The target was a flavin reductase-like domain-containing protein with the sequence: MFKEVKKYNYRIIHPKLVALISSIDDNNRANICTVAWIMPVSIDPPLVAVALQTRHKTTHNILKTKEFVVNIPQIQQKEIVKKCGSISGWEVDKISKFHIKLEDSKKISTPRVSNSVAYLECQLHAYFEAGDHYIITGKIIHAEADSRYFKNMWEDEPPLLFHFGSDIYGIIKRL

The starting design was a helical minibinder of 69 residues: SRNYRTREDVHTALYRLIRRLERLRHDGLATDDDKEALTLVGKGMIKLEIENNVDAARAYLNQAVDALQ

The site on the target comprised a helical patch (H60, L63, K64), strand residues (Y127, E129, Y134) and loops carrying T54, R55, I87 to E91, G131 and D132. The binder's first helix lay against target R55 and the W90 loop, while its second helix reached the helical patch and strands. All structures and binding outcomes were computational estimates, and none was measured.

The interface after I46V/I50V was predicted to be more stable than that of the starting design. Each mutation removed one carbon from a branched side chain on the second helix. Binder V46 still met target L63 and Y134 but left H60, while V50 retained target L63 but left K64, against which binder E49 now rested. The smaller residues may have let the helix seat more comfortably. This mutant became the incumbent, the best design so far and the parent of subsequent mutants.

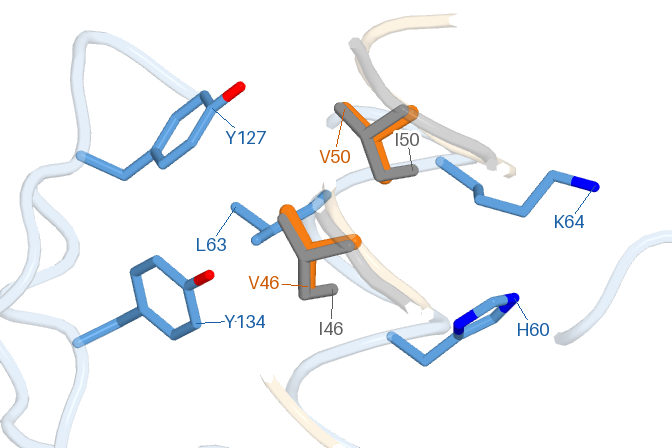
I46V/I50V is shown with old side chains in gray, new ones in orange, and target H60, L63, K64, Y127 and Y134 in blue. These views use one predicted model apiece and draw its polar contacts as dashes; the text follows the consensus of the predictions, so the two can differ.

The E49R mutant looked, in the prediction, like a far worse binder than the incumbent. The second-helix glutamate had lain against target H60 and formed a salt bridge with K64. Arginine paired with target D26 instead and held K64 only through a backbone hydrogen bond. A positive charge probably suited this lysine-flanked position poorly.

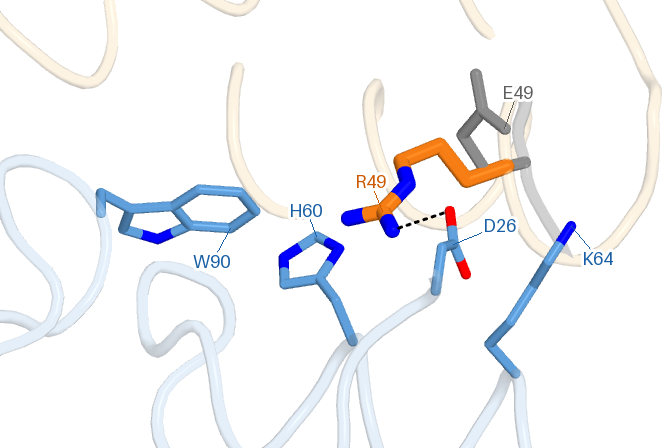
E49R is shown with target D26, H60, K64 and W90.

The modelled interaction with the target suffered greatly in the L38R/E49I mutant. On the second helix, L38 had touched target R55, and E49 had engaged target H60 and K64. The mutant could not be placed reliably, so repulsion between arginines and loss of the acid remained only possible causes.

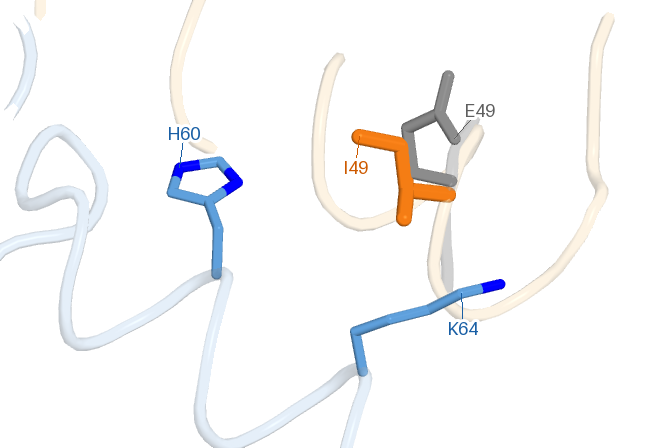
E49I is shown with target H60 and K64.

With H26I/T39S installed, the binder was expected to be inferior. Position 26, on the first helix, shifted from target I87 to S88. On the second helix, serine preserved the backbone hydrogen bond to target T54 but, lacking threonine's methyl group, no longer reached D132. Binder E49 also lost its salt bridge to target K64, and neither mutation could be singled out.

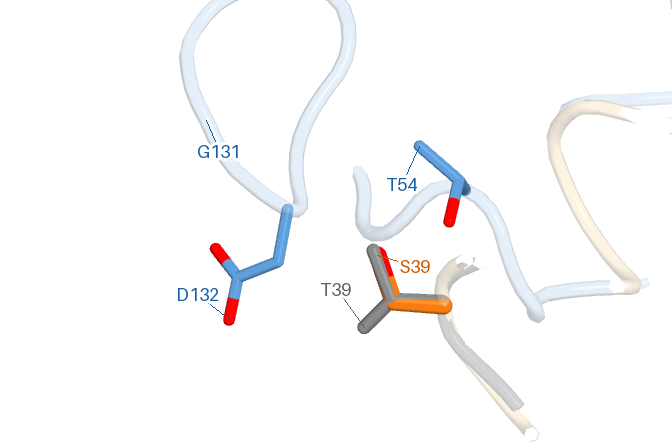
T39S is shown with target T54, G131 and D132.

Applied to the incumbent, H26F was predicted to be neutral for binding and was not retained. Phenylalanine leaned on target I87 as histidine had, suggesting that either flat ring could supply this contact.

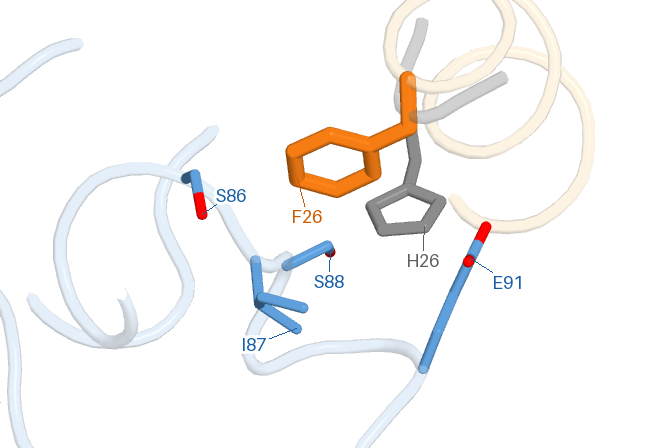
H26F is shown with target S86, I87, S88 and E91.

The computed interface after E22F/R25A was far less stable. On the first helix, E22 had formed a salt bridge with target R55, hydrogen-bonded to S88 and touched W90, whereas phenylalanine merely rested against S88. Alanine at binder position 25 removed a like charge near target R55, but also most of the contact with it. Any electrostatic relief was apparently outweighed by these losses.

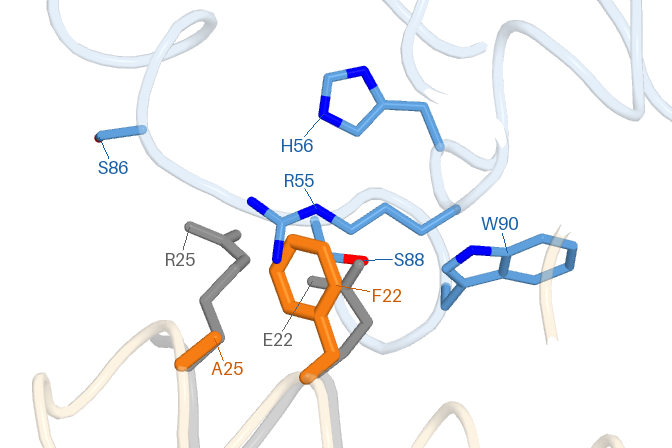
E22F/R25A is shown with target R55, H56, S86, S88 and W90.

The E49D mutant was modelled as a better binder than the incumbent and replaced it. The shorter acid gave up the salt bridge with target K64 for a backbone hydrogen bond to that residue, and added a hydrogen bond to target H60. A carboxylate well placed for the histidine thus seemed more valuable than the lysine pairing.

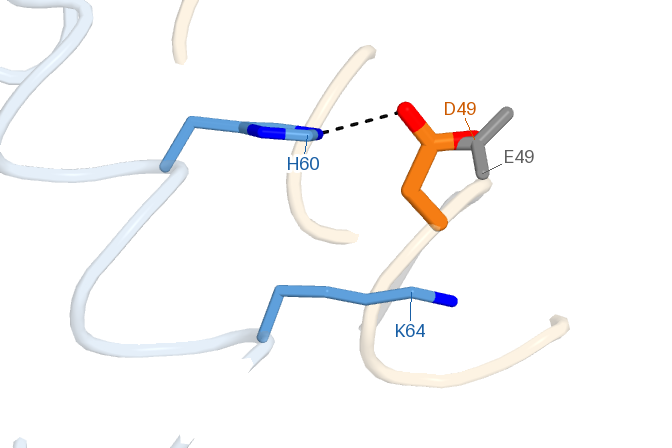
E49D is shown with target H60 and K64.

The predicted interaction suffered severely with I18V/E51M. Valine on the first helix kept target W90 but fell short of R55. On the second helix, methionine lost the glutamate's hydrogen bond to target Y127 and scarcely reached that residue. Contacts of binder E22 with target W90 and binder M45 with target H60 also disappeared, suggesting a wider loosening.

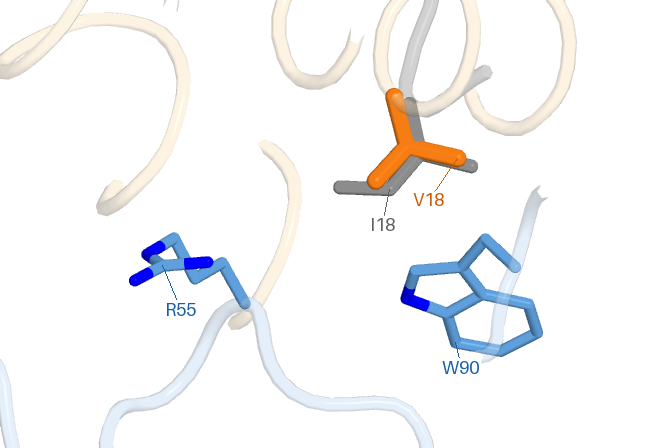
I18V is shown with target R55 and W90.

With I18V/R23E installed, the binder was expected to be inferior. V18 again lost target R55, while charge reversal further along the first helix replaced a salt bridge to target E91 with neighbouring acids, albeit with a backbone hydrogen bond. The milder setback suggested that R23E cost less than E51M, although I18V was never examined alone.

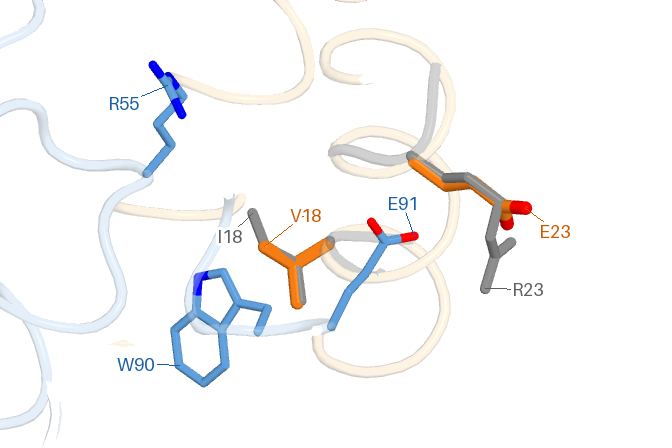
I18V/R23E is shown with target R55, W90 and E91.

R19M/G42S was predicted to be strongly detrimental to binding. Both original residues had only grazed the target. Methionine on the first helix now touched target E91, serine on the second touched target T54, and binder D49 gained a salt bridge with target K64. However, binder Y15 and T39 lost their hydrogen bonds to target H60 and T54, respectively, and binder I18 left target R55. Adding a side chain in place of glycine may have displaced the helices.

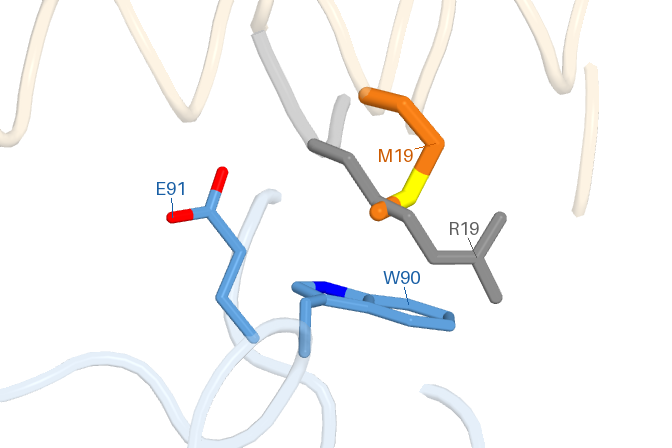
R19M is shown with target W90 and E91.

The modelled interface after R23Y was about as stable as before, and the incumbent stood. Tyrosine made no lasting contact with the target, so the arginine's salt bridge to target E91 appeared dispensable.

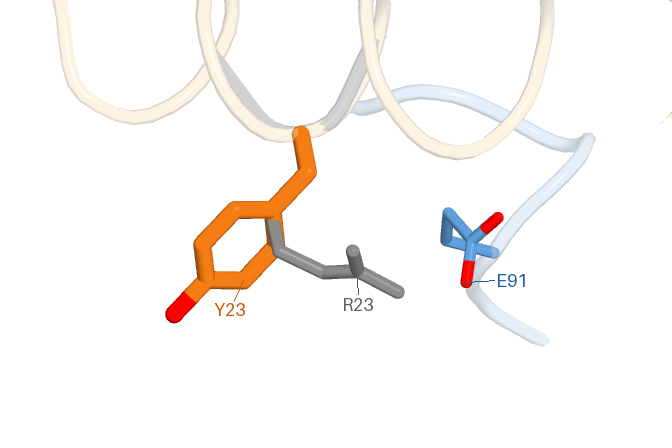
R23Y is shown with target E91.

The I18A/L38V mutant looked like a worse binder in the prediction. Binder V38 still touched target R55, but A18 maintained contact with neither R55 nor W90. Binder Y15, H26 and M45 also lost contact with target W90, I87 and H60, respectively. The bulk of isoleucine may have helped to seat the first helix.

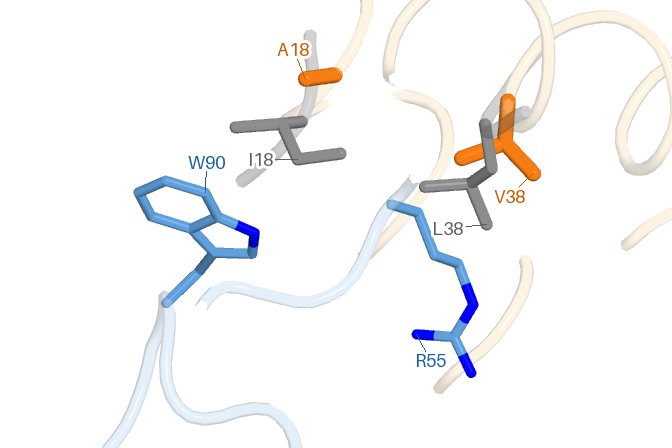
I18A/L38V is shown with target R55 and W90.

The computed interaction suffered greatly with V46A. Alanine retained target Y134 but lost L63, and binder D49 exchanged its backbone hydrogen bond to target K64 for a simple contact. Given the earlier move from isoleucine to valine, this hydrophobic position seemed to need enough bulk to span both target residues, with valine sufficient.

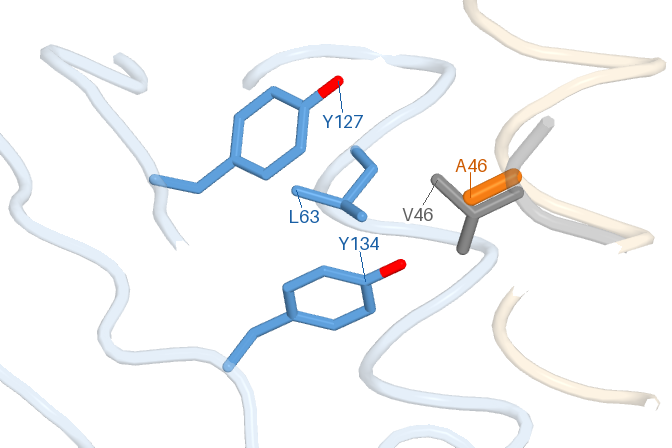
V46A is shown with target L63, Y127 and Y134.

With D49Y/E51V installed, the binder was expected to be far inferior. Tyrosine kept the backbone hydrogen bond to target K64 but abandoned H60, and valine could not reproduce the hydrogen bond to target Y127. Binder Y15 also lost its bond to target H60. The result was consistent with the second-helix acids acting as polar anchors, without separating their contributions.

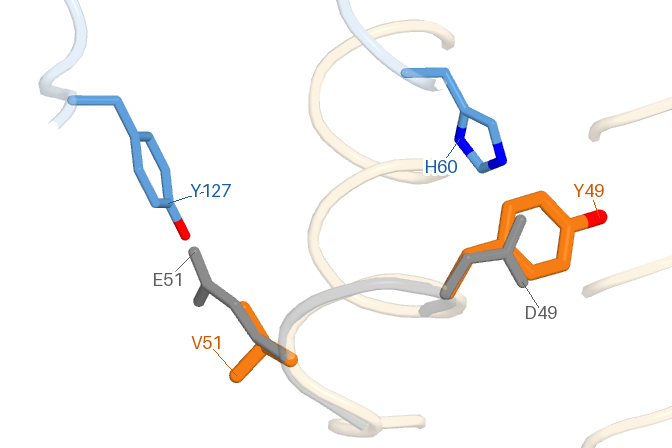
D49Y/E51V is shown with target H60 and Y127.

Y15Q/V46W was predicted to be highly detrimental to binding. Y15, on the first helix, had linked target H60 and W90, while V46 had occupied the surface of target L63 and Y134. No dependable bound arrangement emerged, leaving crowding by tryptophan and loss of the tyrosine ring as conjectures.

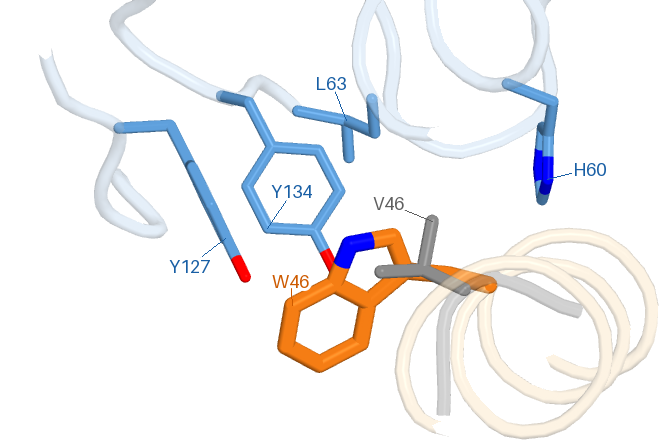
V46W is shown with target H60, L63, Y127 and Y134.

The modelled interface after Y15R/R19K was less stable. Both new side chains lay against target W90, which binder R19 had only brushed, but position 15 no longer hydrogen-bonded to target H60. Flexible cations probably substituted poorly for a rigid ring bearing a hydroxyl group.

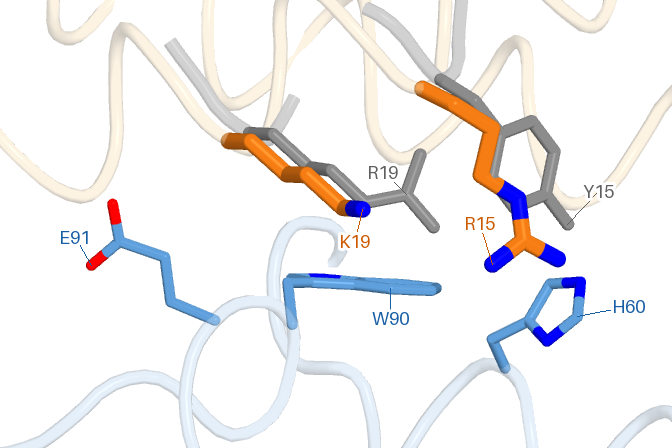
Y15R/R19K is shown with target H60, W90 and E91.

The R25Y/L38A mutant was predicted to be a better binder and became the incumbent. Tyrosine replaced a like charge beside target R55 with a hydrogen bond while staying in contact, and alanine still touched R55. Binder E22 gave up its salt bridge to that arginine and gained hydrogen bonds to the target backbone at G89 and W90, while binder R19 paired with target E91. Relief of repulsion was a plausible cause, although neither mutation was isolated.

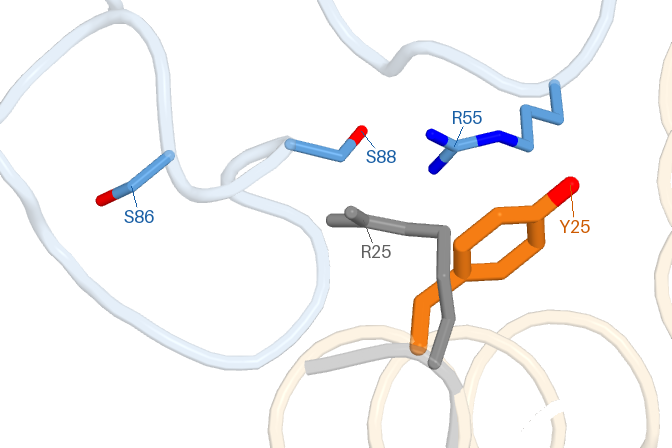
R25Y is shown with target R55, S86 and S88.

The best design overall carried R25Y/L38A/I46V/E49D/I50V, had a confidently modelled interface and was predicted to bind far better than the start. Its sequence was: SRNYRTREDVHTALYRLIRRLERLYHDGLATDDDKEAATLVGKGMVKLDVENNVDAARAYLNQAVDALQ

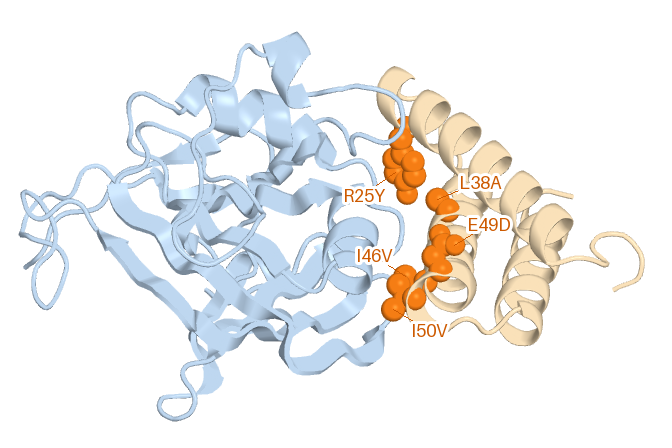
The final complex is shown with the target in pale blue, the binder in pale orange and side chains differing from the start as orange spheres.

On the binder's second helix, the predictions favored compact hydrophobic residues at 46 and 50 against target L63, and a short acid at 49 directed at target H60. Single mutations gave the clearest support to V46 over alanine and to D49 over glutamate. Evidence from paired mutations favored tyrosine at 15 and isoleucine at 18 against target W90, glutamate at 22 for the target's W90 loop, glutamate at 51 for target Y127, and uncharged Y25 and A38 beside target R55. Binder positions 23 and 26 tolerated tyrosine and phenylalanine, respectively. The predictions argued against alanine at 46 and arginine at 49 and, less directly, against a large ring at 46, shrinking I18, filling G42 or replacing the interface acids with hydrophobic side chains.